Biochemist: A lysine on one of the target's helices is surrounded by nanobody side chains, including both an aspartate and an arginine. The protein is a YCII-related domain-containing protein from a Gammaproteobacteria bacterium, and both chains are numbered sequentially, without antibody numbering.

Target: MFVIELIYKASLEDIDAHMGAHVRFLNKYYAAGNFLVSGRKIPREGGIILSVGKNLEEIEAIVLEDPFCKHGLADFRIQALSRLPRGS

Starting nanobody: QVQLVESGGGLVQPGGSLRLSCAASGFTGSILQMGWYRQAPGKQRELVARFDVYGATDYADSVKGRFTISGDNAKNTVYLQMNSLKPEDTAVYYCNAVSTRRGITTPLNSYWGQGTQVTVSS

Predicted starting complex, target first:
Amino acid sequence: MFVIELIYKASLEDIDAHMGAHVRFLNKYYAAGNFLVSGRKIPREGGIILSVGKNLEEIEAIVLEDPFCKHGLADFRIQALSRLPRGS
Amino acid sequence: QVQLVESGGGLVQPGGSLRLSCAASGFTGSILQMGWYRQAPGKQRELVARFDVYGATDYADSVKGRFTISGDNAKNTVYLQMNSLKPEDTAVYYCNAVSTRRGITTPLNSYWGQGTQVTVSS
């Protein structure tokens, strides 16, 4: 399981100009079963996506499809997680 | 220090050719993507051509068949061969790279060059 952090490097005007394409990218990977939840940071300086995937290489390939990555509008950080057992 | 340095821009007549180069230096990790973007006055910066290490390649529809992106892995260099140039290709051309250095946290960082002017005019 992976946490994908987006860190905006462009004005909110430039981010908003690509937001429609970014939302379509999110919906693609929600439908594929990779993305579990995502949200905009408060304050609006980026976003966070919680994703499943086979390995880090799969998540990198997915991130490179993001319009915010393709257009150099954000940096990304990928943190791998293991699920903690409930009550252990 | 990470640097992307574009070169090869200039003034050319319609129908002419130019070859842009982008030399990458100062990267401590792997480059995952490189690409060319352009911005004309009063317009939004647009993708011209990009490729990544996973085999994806994208061209703007307006340049397909005329422009070719290529790389030289030995020199960390990307090229844009621009043929059959038109006045509408006039813009500042920017190089972009996305790099990573895997570790406890895996960053994917984007870097921009300073741009090189391409002017297509008779």
């Amino acid at each position: 399981m992976f946490v994908i952090e987006l860190i905006y490097k462009a004005s909110l005007e430039d981010i908003d100009a690509h937001m429609g394409a970014h939302v379509r990218f999110l919906n693609k990977y929600y439908a594929a079963g990779n993305f579990l939840v995502s949200g905009r940071k408060i304050p609006r300086e980026g976003g966070i996506i919680l994703s499943v995937g086979k390995n880090l290489e799969e998540i990198e390939a997915i991130v490179l499809e993001d319009p915010f990555c393709k257009h150099g509008l954000a940096d990304f950080r990928i943190q791998a997680l293991s699920r903690l057992p409930r009550g252990s | 220090q990470v640097q992307l340095v574009e070169s090869g821009g200039g003034l050319v007549q319609p129908g002419g050719s130019l070859r842009l180069s982008c030399a990458a230096s100062g990267f401590t990790g792997s480059i995952l993507q490189m690409g060319w973007y352009r911005q004309a006055p009063g317009k939004q910066r647009e993708l011209v051509a990009r490729f990544d290490v996973y085999g994806a390649t994208d061209y703007a529809d307006s340049v397909k068949g005329r422009f070719t992106i290529s790389g030289d892995n030995a020199k960390n260099t990307v090229y844009l061969q621009m043929n059959s140039l038109k006045p509408e290709d006039t813009a500042v051309y920017y190089c972009n790279a996305v790099s990573t250095r895997r570790g406890i946290t895996t960053p994917l960082n984007s870097y921009w060059g300073q741009g090189t002017q391409v002017t297509v005019s008779s």

Structural biologist: That lysine is K70. Every structure and binding effect we discuss is computed, not measured. The nanobody's Y37, R50 and D58 meet K70, while its CDR3 loop runs along the target strand from D75 to Q79. Each variant is compared with the parent sequence, the best design so far.

Biochemist: Take T100E with S110H, in CDR3. T100 grazes target E60, and the S110 backbone hydrogen-bonds to target K9 and D75.

Structural biologist: The pair ranks far worse, with no reliable pose. Repulsion from E60 or crowding by histidine could be responsible.

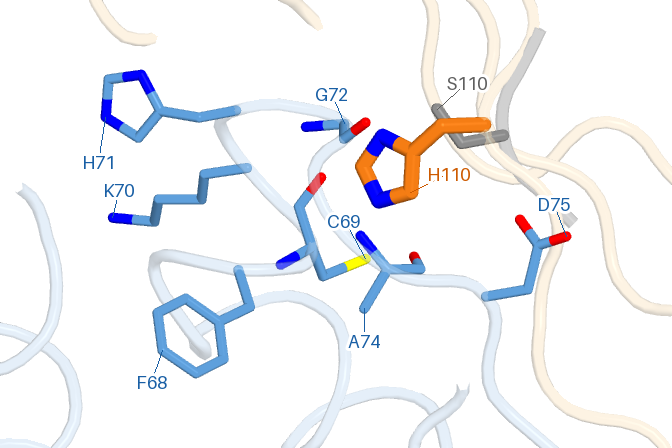
S110H overlaid on the parent's pose near target G72 and D75, with the old side chain gray, the new one orange and target residues blue. Each close-up shows one of several predicted models, with close polar atoms joined by dashes; the text counts only contacts that most of the models share.

Biochemist: What about N109T? That CDR3 asparagine rests against target D75.

Structural biologist: It is predicted to impair binding. Threonine still meets D75, but binder S110 loses its bond to K9 and binder R102 its salt bridge to E60. Perhaps the branched side chain shifts the loop.

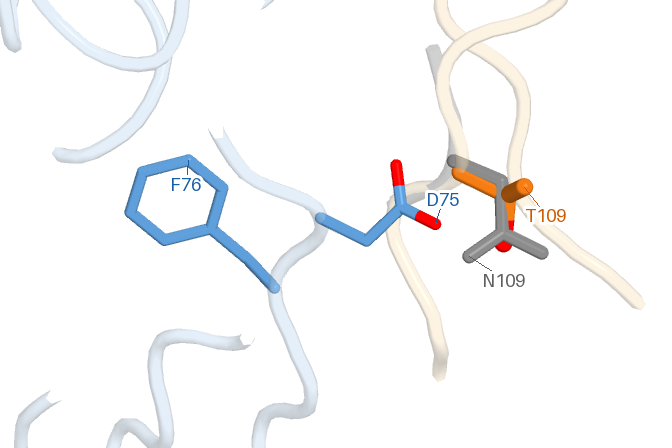
N109T beside target D75 and F76.

Biochemist: And Q33A with R50E? Q33, in CDR1, brushes target L64, C69 and K70, while R50, in CDR2, lies against K70 despite their like charges.

Structural biologist: A large predicted loss, and no convincing pose. Glutamate should complement lysine, but the original side chains may supply a fit that matters more.

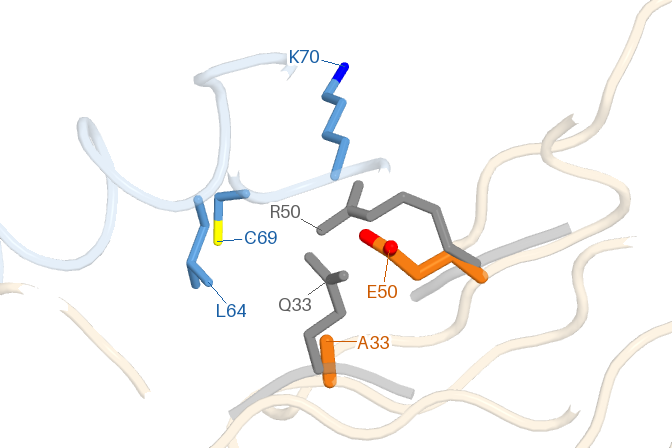
R50E and Q33A overlaid on the parent's pose near target L64, C69 and K70.

Biochemist: S110G removes the side chain where the backbone binds target K9 and D75.

Structural biologist: The ranking is essentially unchanged, and serine stays. Glycine keeps both bonds, suggesting that the hydroxyl is dispensable.

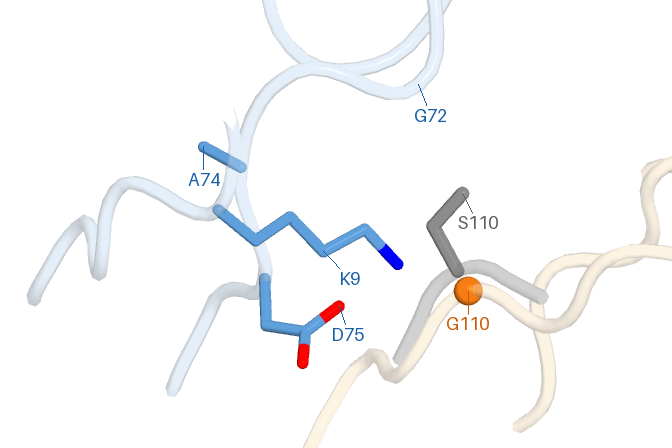
S110G with target K9, G72 and D75.

Biochemist: How does T100S fare, trimming the threonine that grazes target E60?

Structural biologist: It outperforms by a wide margin in silico and becomes the parent sequence. Serine hydrogen-bonds to E60. Losing the methyl may help the hydroxyl approach the carboxylate in this loop.

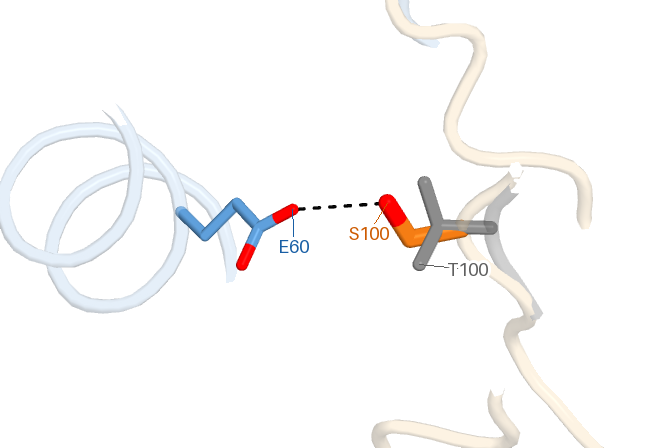
T100S next to target E60.

Biochemist: Now S100T with T105L. S100 bonds to target E60, and T105, in CDR3, lies on target R77.

Structural biologist: That ranks far worse. Leucine spreads across R77, I78 and Q79, but threonine loses the E60 bond. The reversion may explain the drop, though leucine could contribute.

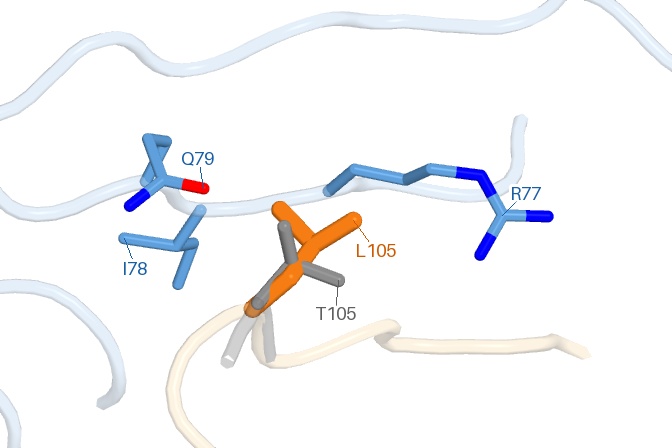
T105L against target R77, I78 and Q79.

Biochemist: What of R50I with T106F? R50 contacts target K70, while T106, in CDR3, touches target L56 and pairs backbones with I78.

Structural biologist: They are predicted to impair binding severely, and no dependable pose emerges. A phenyl ring might disrupt the strand pairing, but its effect can't be separated from losing arginine.

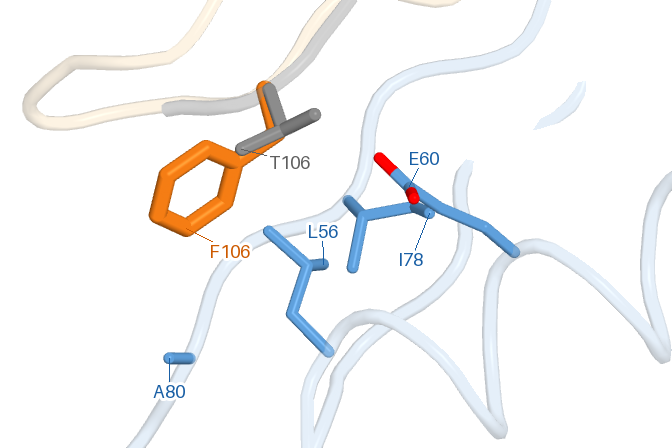
T106F near target L56, E60 and I78.

Biochemist: Consider T105P, P107R and N109T together. T105 lies on target R77, P107 skims F76 and R77, and N109 meets D75.

Structural biologist: A predicted gain, and all three enter the parent sequence. Proline contacts R77 and Q79, arginine lies along R77 despite the shared charge, and threonine keeps D75. Proline may stiffen the loop. Since N109T alone ranked worse, its companions probably help, but neither is isolated.

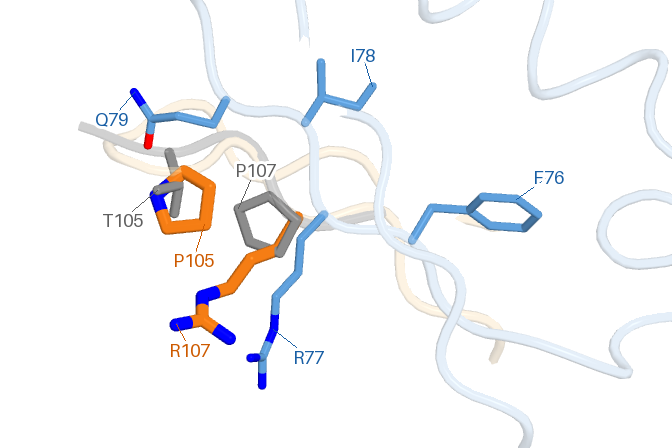
T105P and P107R along target F76 to Q79.

Biochemist: Q33W puts an indole where glutamine brushes target L64, C69 and K70.

Structural biologist: It underperforms badly in silico. Tryptophan contacts L64 and K70, but binder D52 leaves L64, and binder Y54 loses A61 and its bond to E60. The ring seems to displace CDR2.

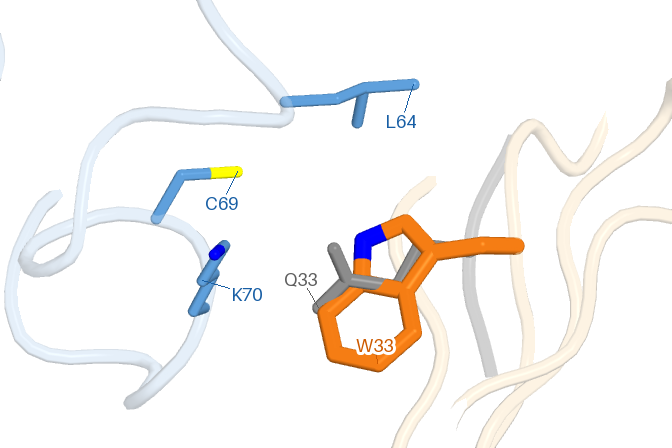
Q33W beside target L64, C69 and K70.

Biochemist: And S110R? Besides its backbone bonds, serine now rests on target G72.

Structural biologist: This ranks worse. Arginine reaches the target's C69 backbone, but the K9 bond disappears and binder W112 leaves G72. Accommodating the long side chain probably disturbs its neighbors.

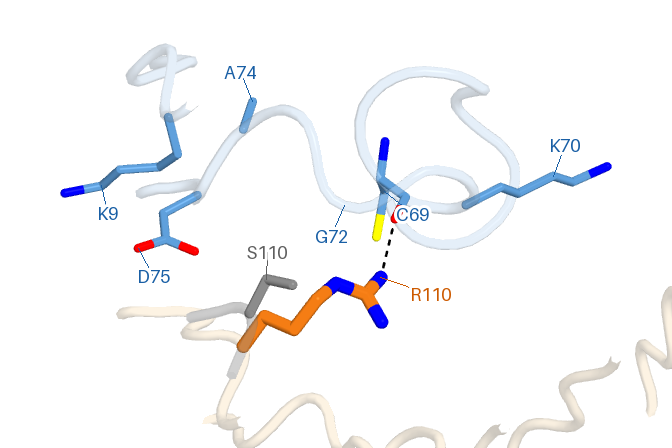
S110R among target K9, C69, G72 and D75.

Biochemist: I104V shortens a CDR3 residue that only just reaches target Q79.

Structural biologist: There is no appreciable predicted change, so isoleucine stays. Valine is equally peripheral, which may explain the tolerance.

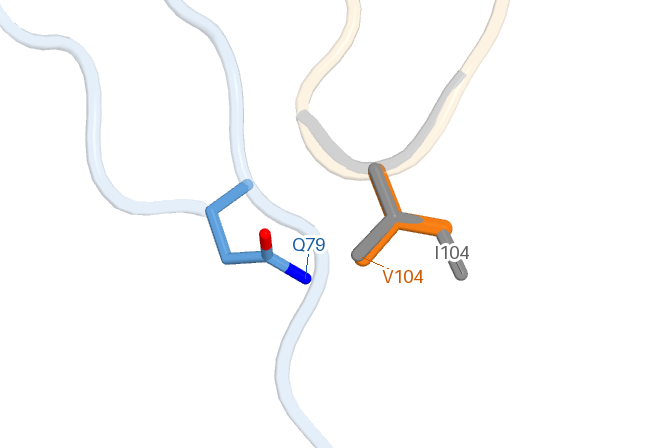
I104V near target Q79.

Biochemist: Suppose I104T accompanies S110D, changing the residue near target Q79 and the one bonded to K9 and D75.

Structural biologist: The predicted loss is large. Threonine remains marginal. Aspartate forms a salt bridge with K9, but sits near the negative D75 and loses the backbone bonds, plausibly a poor trade.

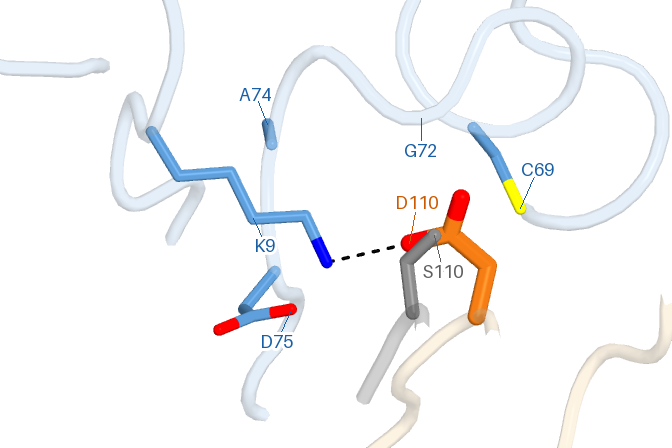
S110D with target K9, G72 and D75.

Biochemist: What if S110D comes with V98L? V98, in CDR3, touches target C69.

Structural biologist: That also ranks far worse. Leucine adds contact with L64, but aspartate hardly engages the target, and binder Y37 and R50 stop packing against K70. Aspartate is the common suspect, although it never appears alone.

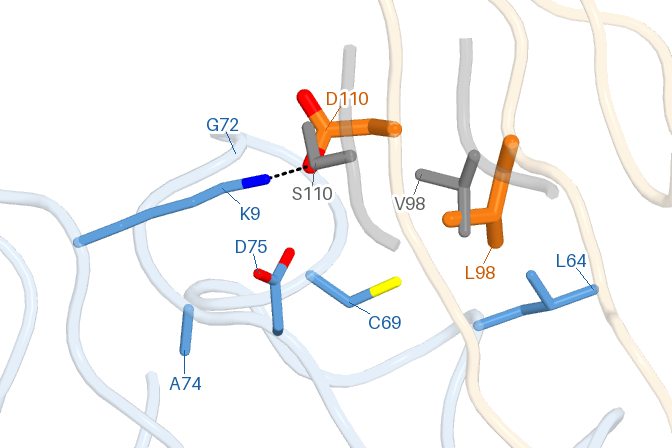
S110D and V98L near target K9, L64, C69 and D75.

Biochemist: Then Q33E, T106N and L108E. Q33 is near target K70, T106 pairs with I78, and L108, in CDR3, touches V63 and pairs backbones with F76.

Structural biologist: They underperform heavily in silico, leaving the pose uncertain. Putting a charge against hydrophobic V63, near acidic E60, could be costly, but any of the edits may contribute.

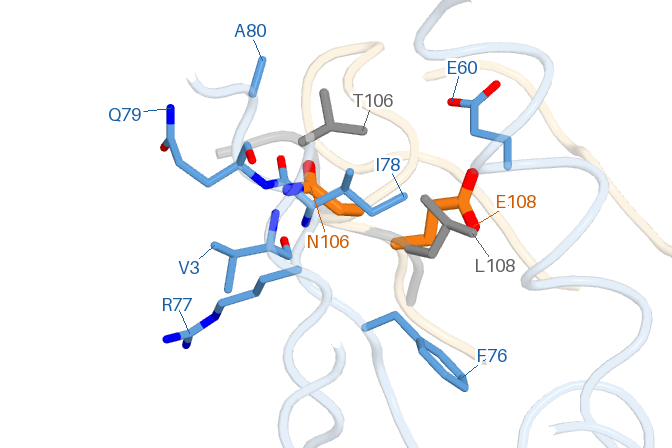
T106N and L108E overlaid on the parent's pose near target E60, F76 and I78.

Biochemist: How about T57I, S100T and T109N? Binder T57, in CDR2, has no steady contact, S100 bonds to target E60, and T109 meets D75.

Structural biologist: They rank about level with the parent sequence, which stays. Asparagine keeps D75, isoleucine makes no lasting contact, and here threonine does bond to E60. Its suitability apparently depends on the surrounding loop.

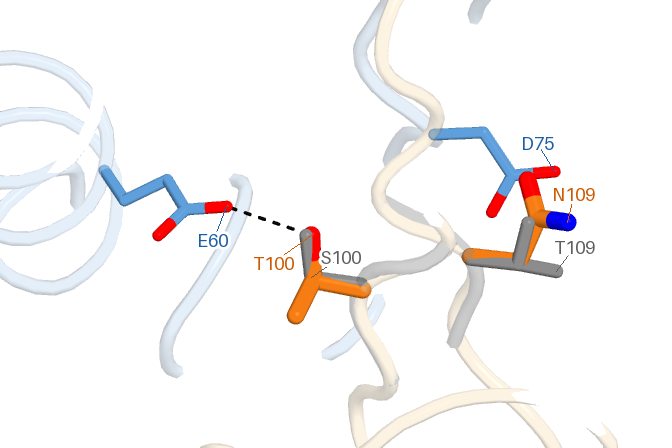
S100T and T109N with target E60 and D75.

Biochemist: And L32A with S100Q? L32, in CDR1, touches target E60 and L64, beside the S100 bond to E60.

Structural biologist: Predicted binding hardly moves, and neither is kept. Alanine retains L64, while glutamine packs against E60 without the bond, perhaps replacing the contact leucine gives up.

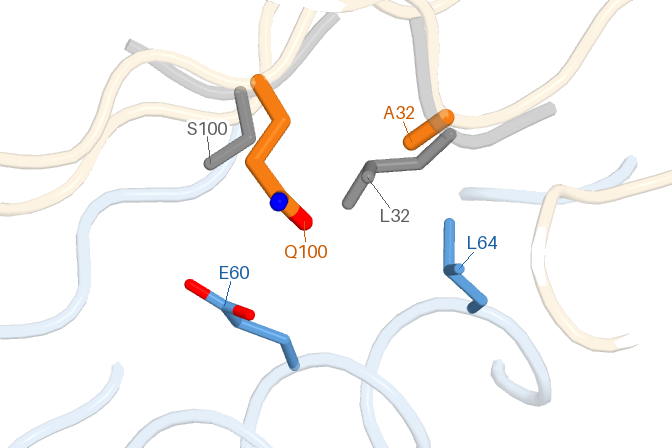
L32A and S100Q near target E60 and L64.

Biochemist: T57I with S99I changes binder positions in CDR2 and CDR3, neither in steady contact with the target.

Structural biologist: The pair is predicted to improve binding and joins the parent sequence. Neither isoleucine gains a steady contact, and binder Y54 loses its bond to E60, so the contacts don't explain the result.

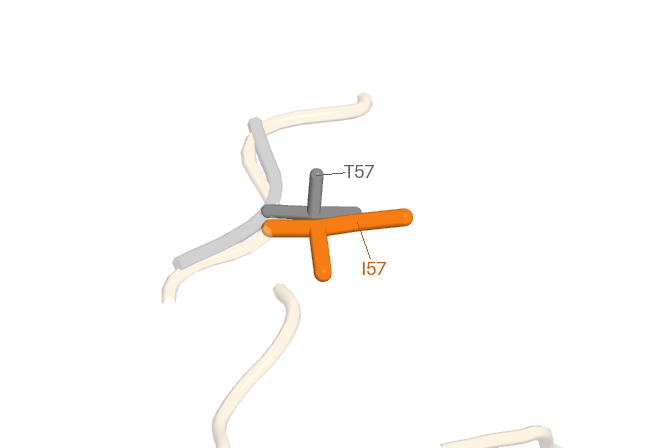
T57I, with no target residue close enough to be drawn.

Biochemist: What about R50D, P105H and S110E? R50 lies against target K70, P105 on R77 and Q79, and S110 bonds to K9 and D75.

Structural biologist: A large predicted loss. Aspartate makes a salt bridge with K70, histidine bonds to Q79, and glutamate keeps the backbone bonds and adds one to G72. However, binder Q33, Y37 and Q44 lose contacts with target C69, H71 and D14, respectively. The new interactions may come at the expense of overall fit.

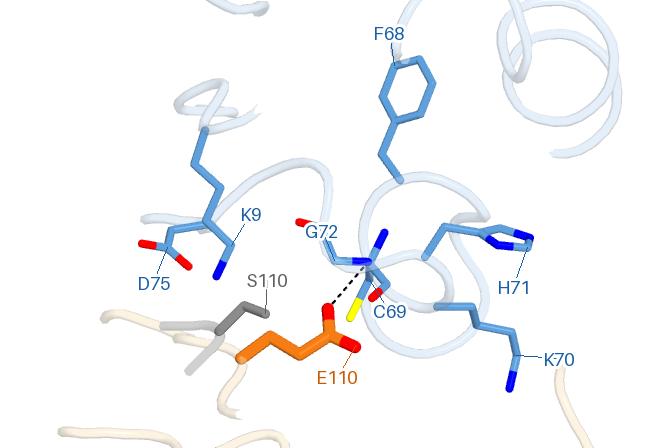
S110E near target K9, G72 and D75.

Biochemist: Which design comes out best?

Structural biologist: The one carrying T57I, S99I, T100S, T105P, P107R and N109T. It ranks far better than the start, with a confidently predicted interface.

Final nanobody: QVQLVESGGGLVQPGGSLRLSCAASGFTGSILQMGWYRQAPGKQRELVARFDVYGAIDYADSVKGRFTISGDNAKNTVYLQMNSLKPEDTAVYYCNAVISRRGIPTRLTSYWGQGTQVTVSS

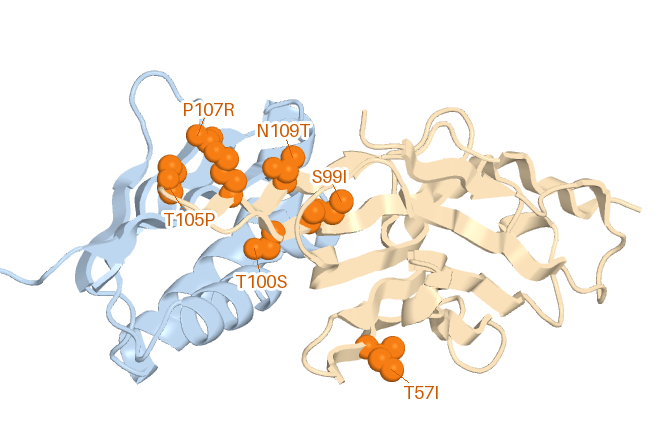
The final complex, with the target pale blue, the binder pale orange and side chains that differ from the start as orange spheres.

Biochemist: So what does this target want from a binder?

Structural biologist: The predictions favor a CDR3 that pairs with the target strand, through the backbones of binder T106 and L108 at I78 and F76, with hydrophobic L108 against V63. Binder 110 is best kept small, bonding through its backbone to K9 and D75. The target's acidic helix suits a serine at binder 100 for E60, though alternatives pass in some combinations, and R102 for E57 and E60. Binder P105 and R107, favored as part of a group, cover target R77.

Around target K70, the predictions favor retaining binder Q33, Y37, R50 and D58, with L32 and Y54 on target L64. They disfavor tryptophan at binder 33 and large or charged residues at 110. Replacing R50, T106 or L108 also fares poorly, though only ever alongside other edits, and an added salt bridge is no guarantee of a predicted gain.